Substitutions in a minibinder directed at a Pantoea DUF4222 protein

A phenylalanine in a loop, set between an arginine and a proline, was the most distinctive residue of the site on this DUF4222 domain-containing protein from Pantoea. All structures and binding outcomes here were computed, and none came from experiment.

Target sequence: MITVTECQFLDNGERRIYTLTDSSTVVECPRFPGRTRFRFYDSRNRAIYDRSSCTAMKKGVEQFKKMRGIRS

Starting binder sequence: MSEEVELSEEGRRLVELFERFLSDEEPQLQREHGISLEELKRLAYRAVNMSDREARRFFRREVRRMVPPGDPEVRREVFHILVEFREVIRELRQ

Computed backbone of the complex, before any changes:
Amino acid sequence: MITVTECQFLDNGERRIYTLTDSSTVVECPRFPGRTRFRFYDSRNRAIYDRSSCTAMKKGVEQFKKMRGIRS
Amino acid sequence: MSEEVELSEEGRRLVELFERFLSDEEPQLQREHGISLEELKRLAYRAVNMSDREARRFFRREVRRMVPPGDPEVRREVFHILVEFREVIRELRQ
Repeated sequence: MITVTECQFLDNGERRIYTLTDSSTVVECPRFPGRTRFRFYDSRNRAIYDRSSCTAMKKGVEQFKKMRGIRS
Repeated sequence: MSEEVELSEEGRRLVELFERFLSDEEPQLQREHGISLEELKRLAYRAVNMSDREARRFFRREVRRMVPPGDPEVRREVFHILVEFREVIRELRQ
């Protein structure tokens, strides 16, 4: 399972950036509803839209949030 | 501006925030391709009340106008940004 190696809280909590084990990133904006809450980027900072990849990355982020007690 | 979209003040602020975050995340769109996120936002507003099918057809036409055919990766990215902008606006409209 792909997992989080680093988390940055930016913009007074409006943006969270998670770096994953494969150097991909997930940007989470907690105030944005539904699927607009997350954006996914590969190791070369290109946006990822493939559902299978995005689901795996999001799963890693959600597991990390649970382990660290980060609110949704 | 033939059609108005009602957003609360907070909704308008969140749309502007989304634009700013995308600008930070995708600087190459303007720098390398001349693609303005402000223009993409305006196009999404124009499509907010269209059906999903109509909006996607409109966006594909606009992407073909804005991005040369030799840049299929850029075309895909711009299309997805338009879809995301429209979704944000639709979720925040009153």

The 94-residue binder met the target mainly through helices 1 and 5. Each variant was compared with the parent, the best design up to that point. Substituted residues always belong to the binder.

The first variant combined Phe21Asn in helix 1 with Glu91Ser in helix 5. Phe21 had rested against target Asp11, Glu14, Arg15 and Cys29, and Glu91 against target Pro33. Predicted affinity was far lower, and the parent was kept. Ser91 still touched Pro33, whereas Asn21 made only a hydrogen bond to Arg15, so losing the ring's broad packing was the likelier cause.

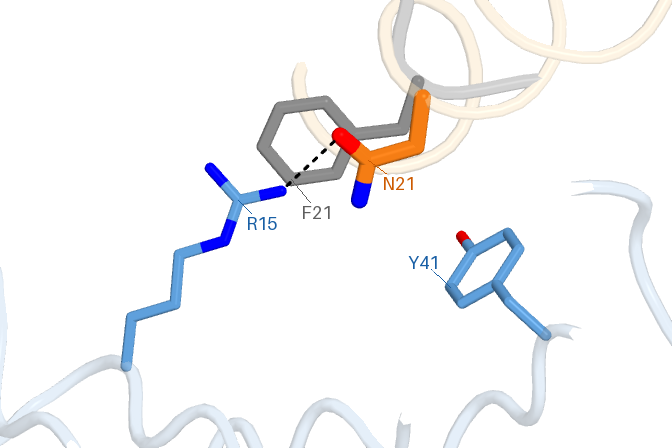
Phe21Asn near target Arg15 and Tyr41, with the old binder overlaid on the new pose (old side chain gray, new orange, target residues blue). Dashes in these pictures mark polar contacts in a single prediction; the text counts only contacts that most of the models share.

Glu10Asp and Leu22Pro, both in helix 1, replaced a salt-bridge partner of target Arg31 and a leucine lying against target Arg39. The pair was predicted to be severely damaging and was dropped. The complex could not be modelled reliably. Proline lacks the amide hydrogen needed within a helix and may have distorted this one.

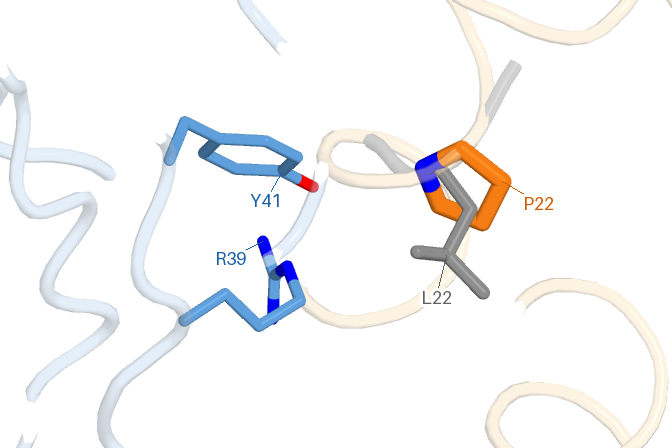
Leu22Pro overlaid on the parent's pose, with target Arg39 and Tyr41.

Glu84Asp shortened a helix 5 side chain that had only grazed target Thr36, Arg39 and Tyr49. The predicted effect was positive, and this variant became the parent. Asp84 settled against Thr36. A short acid may fit well between target Arg35 and Arg39, although this modest change in contact did not fully explain the gain.

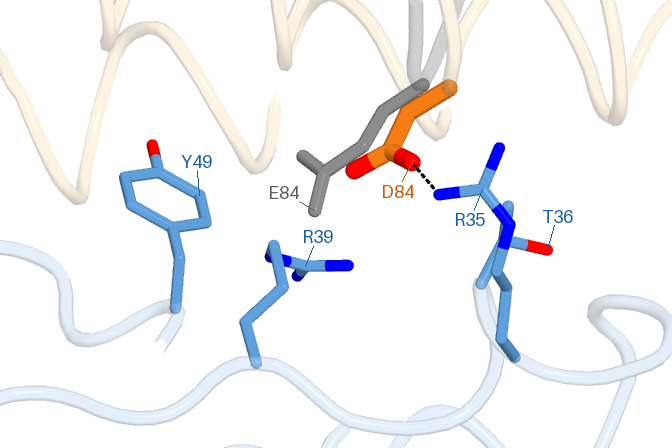
Glu84Asp with target Arg35, Thr36, Arg39 and Tyr49.

Leu17Tyr was paired with Glu77Leu. Leu17, in helix 1, had contacted target Glu14 and Phe32, while Glu77, in helix 5, had brushed target Ala47 and Tyr49. The variant ranked far lower and was discarded. No dependable binding mode emerged. Tyrosine may have crowded the space beside Phe32, but removing the acid could also have contributed.

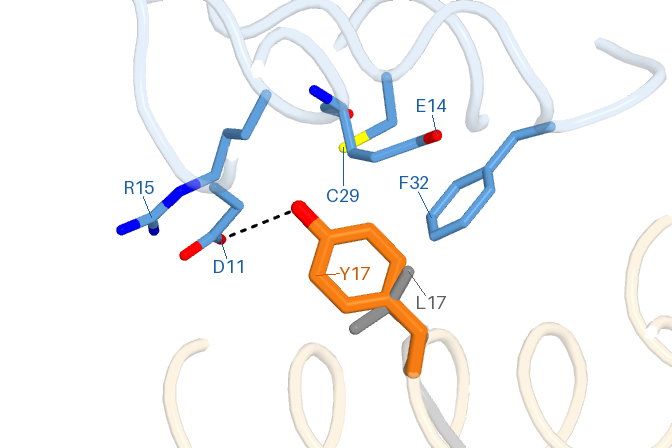
Leu17Tyr with target Asp11, Glu14, Arg15, Cys29 and Phe32.

Leu14Trp and Glu26Tyr introduced aromatic rings. Leu14, in helix 1, had lain against target Arg31 and Phe32, and the loop residue Glu26 had touched and hydrogen-bonded to target Tyr41. Predicted affinity was lower, so neither was retained. Trp14 additionally reached target Glu14, and Tyr26 met target Tyr41 and Ala47 and hydrogen-bonded to Tyr49. However, binder Glu10 and Glu25 lost their salt bridges to target Arg31 and Arg15, respectively, which may have outweighed the added packing.

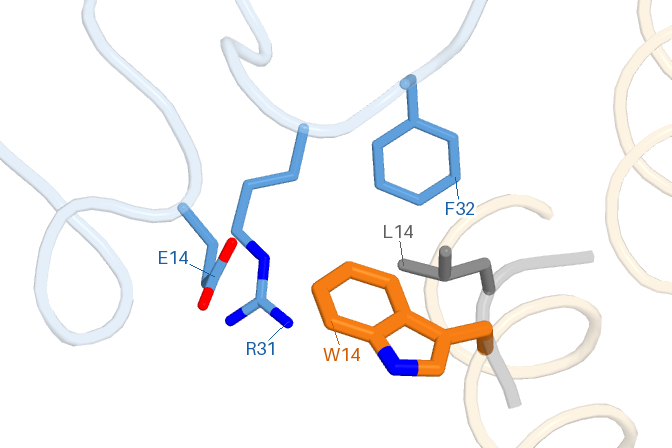
Leu14Trp with target Glu14, Arg31 and Phe32.

Leu14Ile alone altered the branching of the side chain facing target Arg31 and Phe32. It was predicted to be tolerated, with no gain, and the parent stood. Ile14 scarcely reached either residue, while binder Phe21 traded target Asp11 and Glu14 for Val27 and Arg39, and binder Glu26 paired with Arg39. These shifts may have compensated for the looser fit.

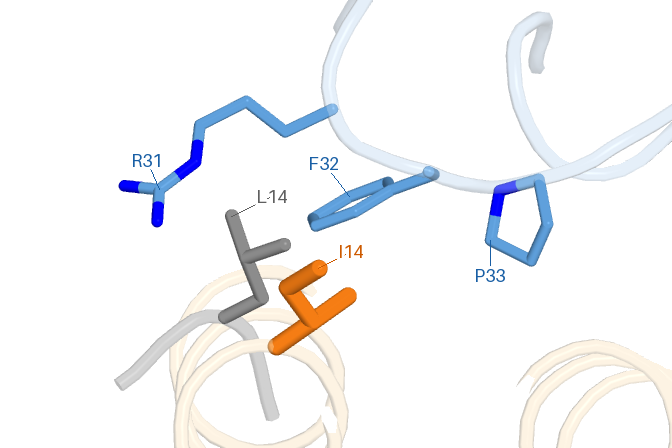
Leu14Ile with target Arg31, Phe32 and Pro33.

Phe21Ile and Val88Ile came next. Phe21 had covered target Asp11, Glu14, Arg15, Cys29 and Phe32, and Val88, in helix 5, had touched target Phe32 and Thr36. The variant ranked higher, and both substitutions were carried forward. Ile21 lay against Arg15, Cys29, Phe32 and target Val27, while Ile88 kept the valine's partners. Binder Arg13 gained a salt bridge to Glu14, though binder Glu25 lost its bridges to target Arg15 and Arg39. Better nonpolar fit around Phe32 was a plausible reason, but neither isoleucine was tested alone.

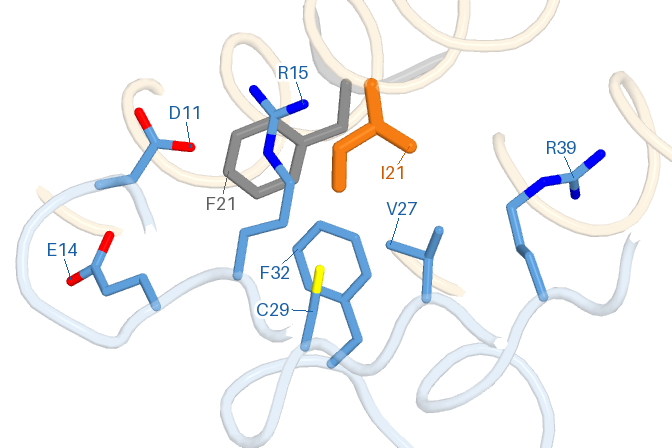
Phe21Ile with target Asp11, Glu14, Arg15, Val27, Cys29, Phe32 and Arg39.

Leu14Met and Arg20Trp both lay in helix 1. Leu14 had contacted target Arg31 and Phe32, and Arg20 had formed a salt bridge with target Asp11 while sitting near the like charge of Arg15. The predicted effect was strongly negative, and the parent remained. The variant had no reliably predicted pose. Since methionine resembles leucine, exchanging the salt bridge for a bulky ring was the more suspect change.

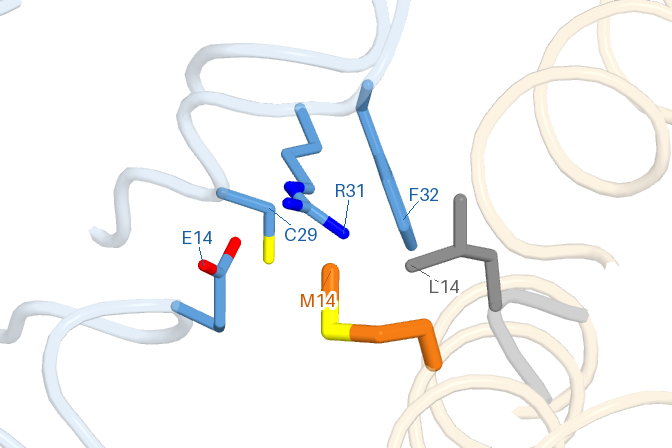
Leu14Met with target Glu14, Cys29, Arg31 and Phe32.

Glu10Asp was then combined with Glu25Arg, also in helix 1. Glu10 had paired with target Arg31, close to the like-charged Glu14, and Glu25 had leaned on target Val27 and Tyr41. Predicted affinity was essentially unchanged, and neither was adopted. Asp10 preserved the salt bridge, while Arg25 stayed on Tyr41 and hydrogen-bonded to target Thr25 and Asn45. This edge seemed to accept either charge, and the result pointed to proline as the earlier problem with Glu10Asp and Leu22Pro.

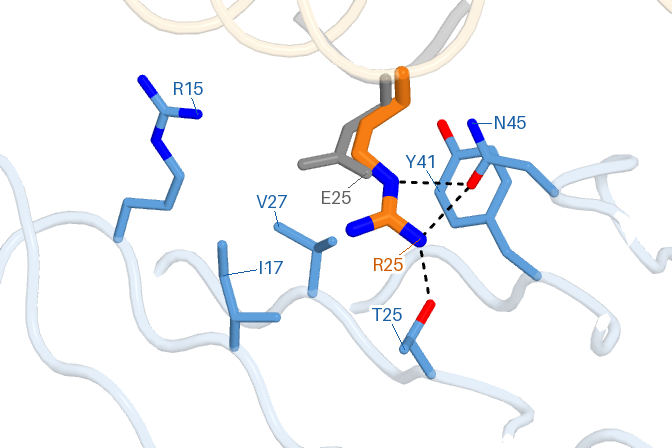
Glu25Arg with target Arg15, Ile17, Thr25, Val27, Tyr41 and Asn45.

Asp84Glu restored the longer acid where Asp84 now touched target Thr36 and bridged both Arg35 and Arg39. The variant ranked about level with the parent, which kept Asp84. Glu84 held Thr36 and Arg39 but not Arg35. The earlier advantage of aspartate therefore appeared to depend on the surrounding residues.

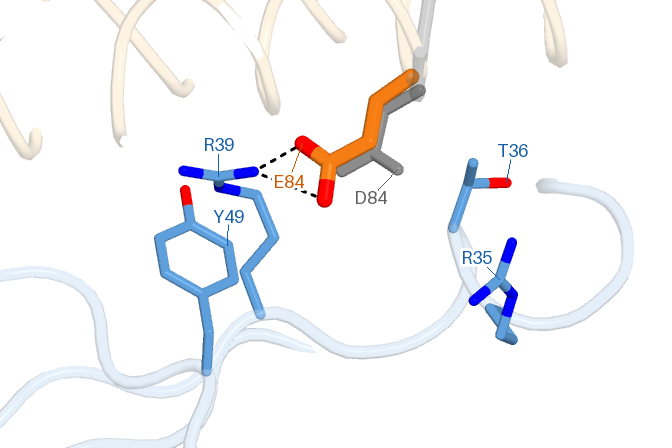
Asp84Glu with target Arg35, Thr36, Arg39 and Tyr49.

Leu22Gly and Val83Gln changed residues in helices 1 and 5 that had only skimmed target Arg39 and Arg35, respectively. They were predicted to be damaging and were set aside. Neither new residue touched the target consistently. Elsewhere, binder Leu17 lost contact with target Glu14, and binder Glu26 lost its hydrogen bond to target Tyr41. Glycine may have loosened helix 1, though its effect was not isolated.

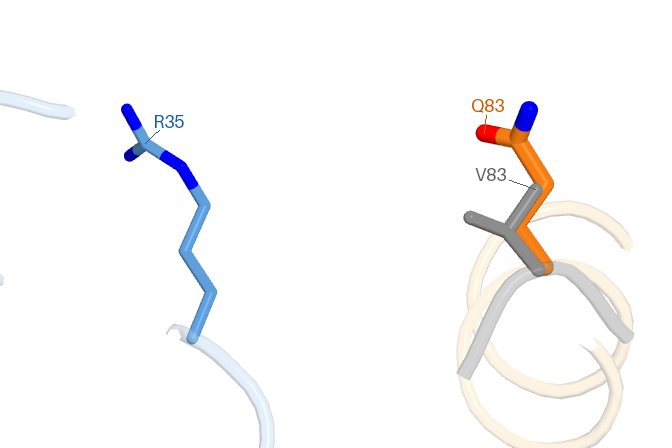
Val83Gln with target Arg35.

Leu14Phe placed a ring where leucine had met target Arg31 and Phe32. The predicted effect was neutral, leaving the parent in place. Phe14 kept both partners and added target Glu14, but binder Ile21 lost contact with Phe32, perhaps cancelling any benefit.

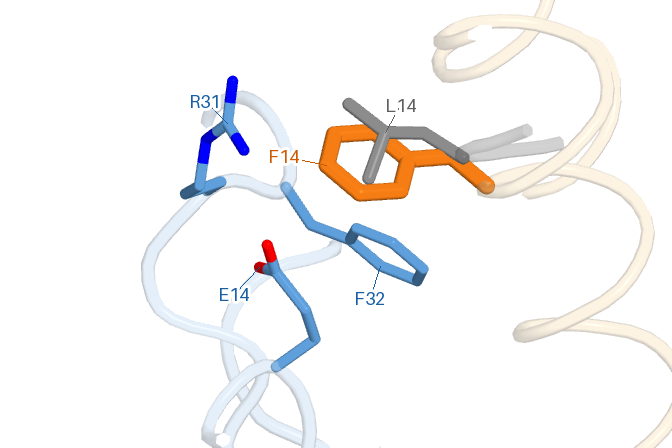
Leu14Phe with target Glu14, Arg31 and Phe32.

Ile21Asn was tested with Glu77Gln. Ile21 had packed against target Arg15, Val27, Cys29 and Phe32, while Glu77 had bridged to target Arg39 and hydrogen-bonded to Tyr49. Predicted affinity was much lower, and the variant was rejected. Asn21 touched only Arg15, and Gln77 rested on Tyr49 without either polar interaction. Both Asn21 variants had fared poorly, suggesting a need for nonpolar packing there, although the lost charge could also have mattered.

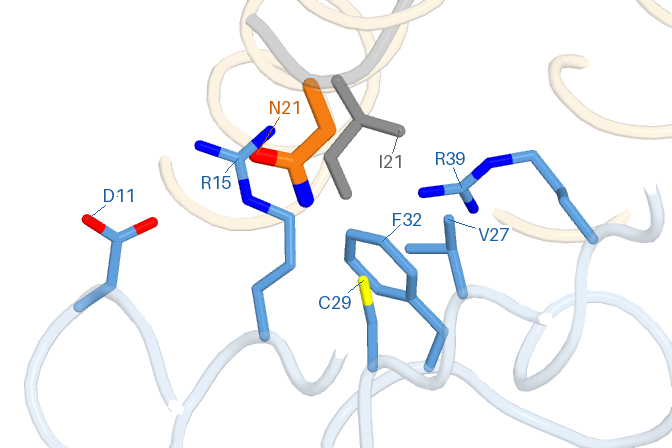
Ile21Asn with target Asp11, Arg15, Val27, Cys29, Phe32 and Arg39.

Arg13Trp and Leu17Ile lay a turn apart in helix 1. Arg13 had paired with target Glu14 near the like-charged Arg31, and Leu17 had contacted target Asp11, Glu14 and Phe32. The combination was predicted to be tolerated but offered no advance and was not kept. Ile17 retained the leucine's partners, and Trp13 lay against Asp11. New packing and relief from repulsion may have offset the lost salt bridge.

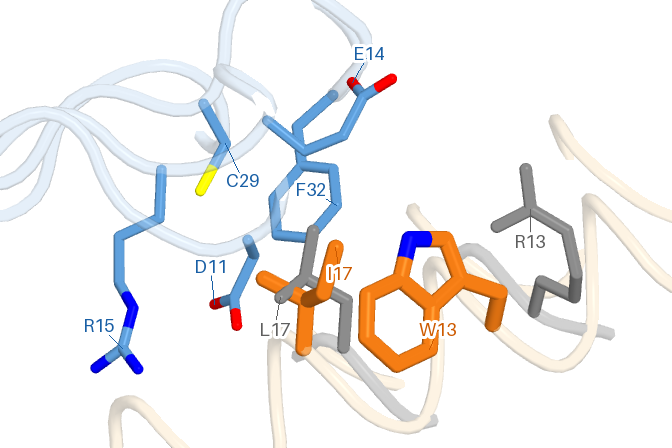
Leu17Ile and Arg13Trp with target Asp11, Glu14, Arg15, Cys29 and Phe32.

Val83Arg and Leu92Phe both altered helix 5, where Val83 had grazed target Arg35 and Leu92 had made no lasting target contact. The pair was predicted to be advantageous and became the parent. Arg83 sat near the like charge of Arg35, and Phe92 only brushed target Arg31 and Pro33, so direct contacts explained little. Binder Glu87 and Ile88 now reached Pro33, and binder Arg76 reached target Tyr49, suggesting that the helix was seated more closely. Neither substitution could be credited separately.

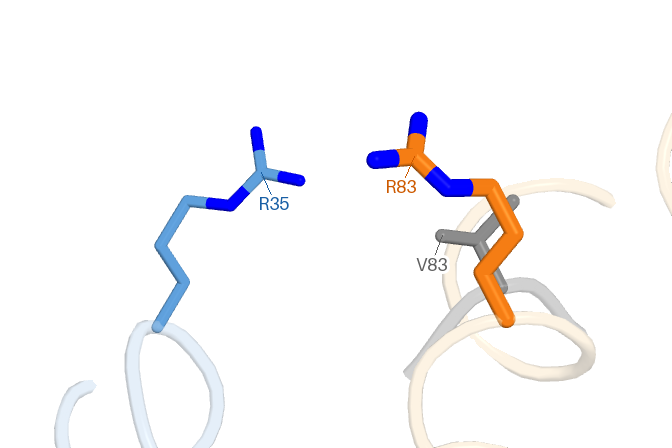
Val83Arg with target Arg35.

Arg13Trp alone replaced the residue that formed a salt bridge with target Glu14. The variant ranked about the same, and Arg13 was retained. Trp13 lay against Glu14 instead, implying that packing could stand in for this ion pair.

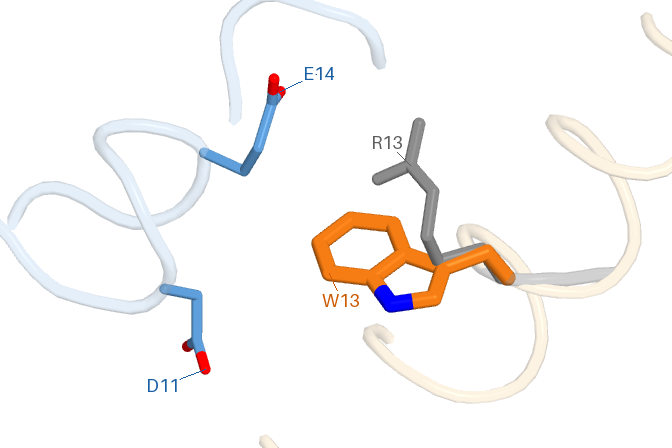
Arg13Trp with target Asp11 and Glu14.

The best design overall carried Phe21Ile, Val83Arg, Glu84Asp, Val88Ile and Leu92Phe. It ranked far higher than the starting binder, and its interface was confidently predicted.

Final binder sequence: MSEEVELSEEGRRLVELFERILSDEEPQLQREHGISLEELKRLAYRAVNMSDREARRFFRREVRRMVPPGDPEVRREVFHILRDFREIIREFRQ

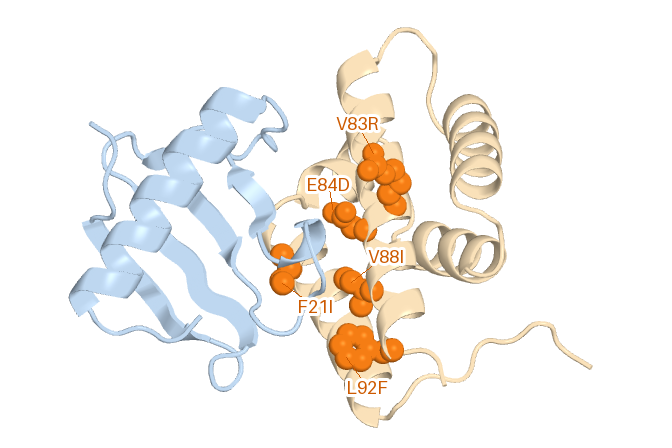
The final complex, with the target pale blue, the binder pale orange and side chains differing from the start as orange spheres.

Overall, the predictions favored a nonpolar cluster around target Phe32, built from binder positions 14, 17, 18, 21 and 88. The best design used isoleucine at 21 and 88, with Ile21 extending to target Val27 and Ile88 to Pro33 and Thr36. Position 14 accepted leucine, isoleucine or phenylalanine, and position 17 leucine or isoleucine.

Around this cluster, the predictions favored complementary charges: binder acids at 10, 24, 26, 77 and 84 facing target Arg31, Arg15 and Arg39, and binder Arg20 facing target Asp11. Binder Arg76, Glu77 and His80 covered target Tyr49, while positions 13 and 25 were permissive. The predictions argued against asparagine at 21, proline or glycine at 22, tyrosine at 17, tryptophan at 20 and removal of the charge at 77, although each was tested only alongside another substitution.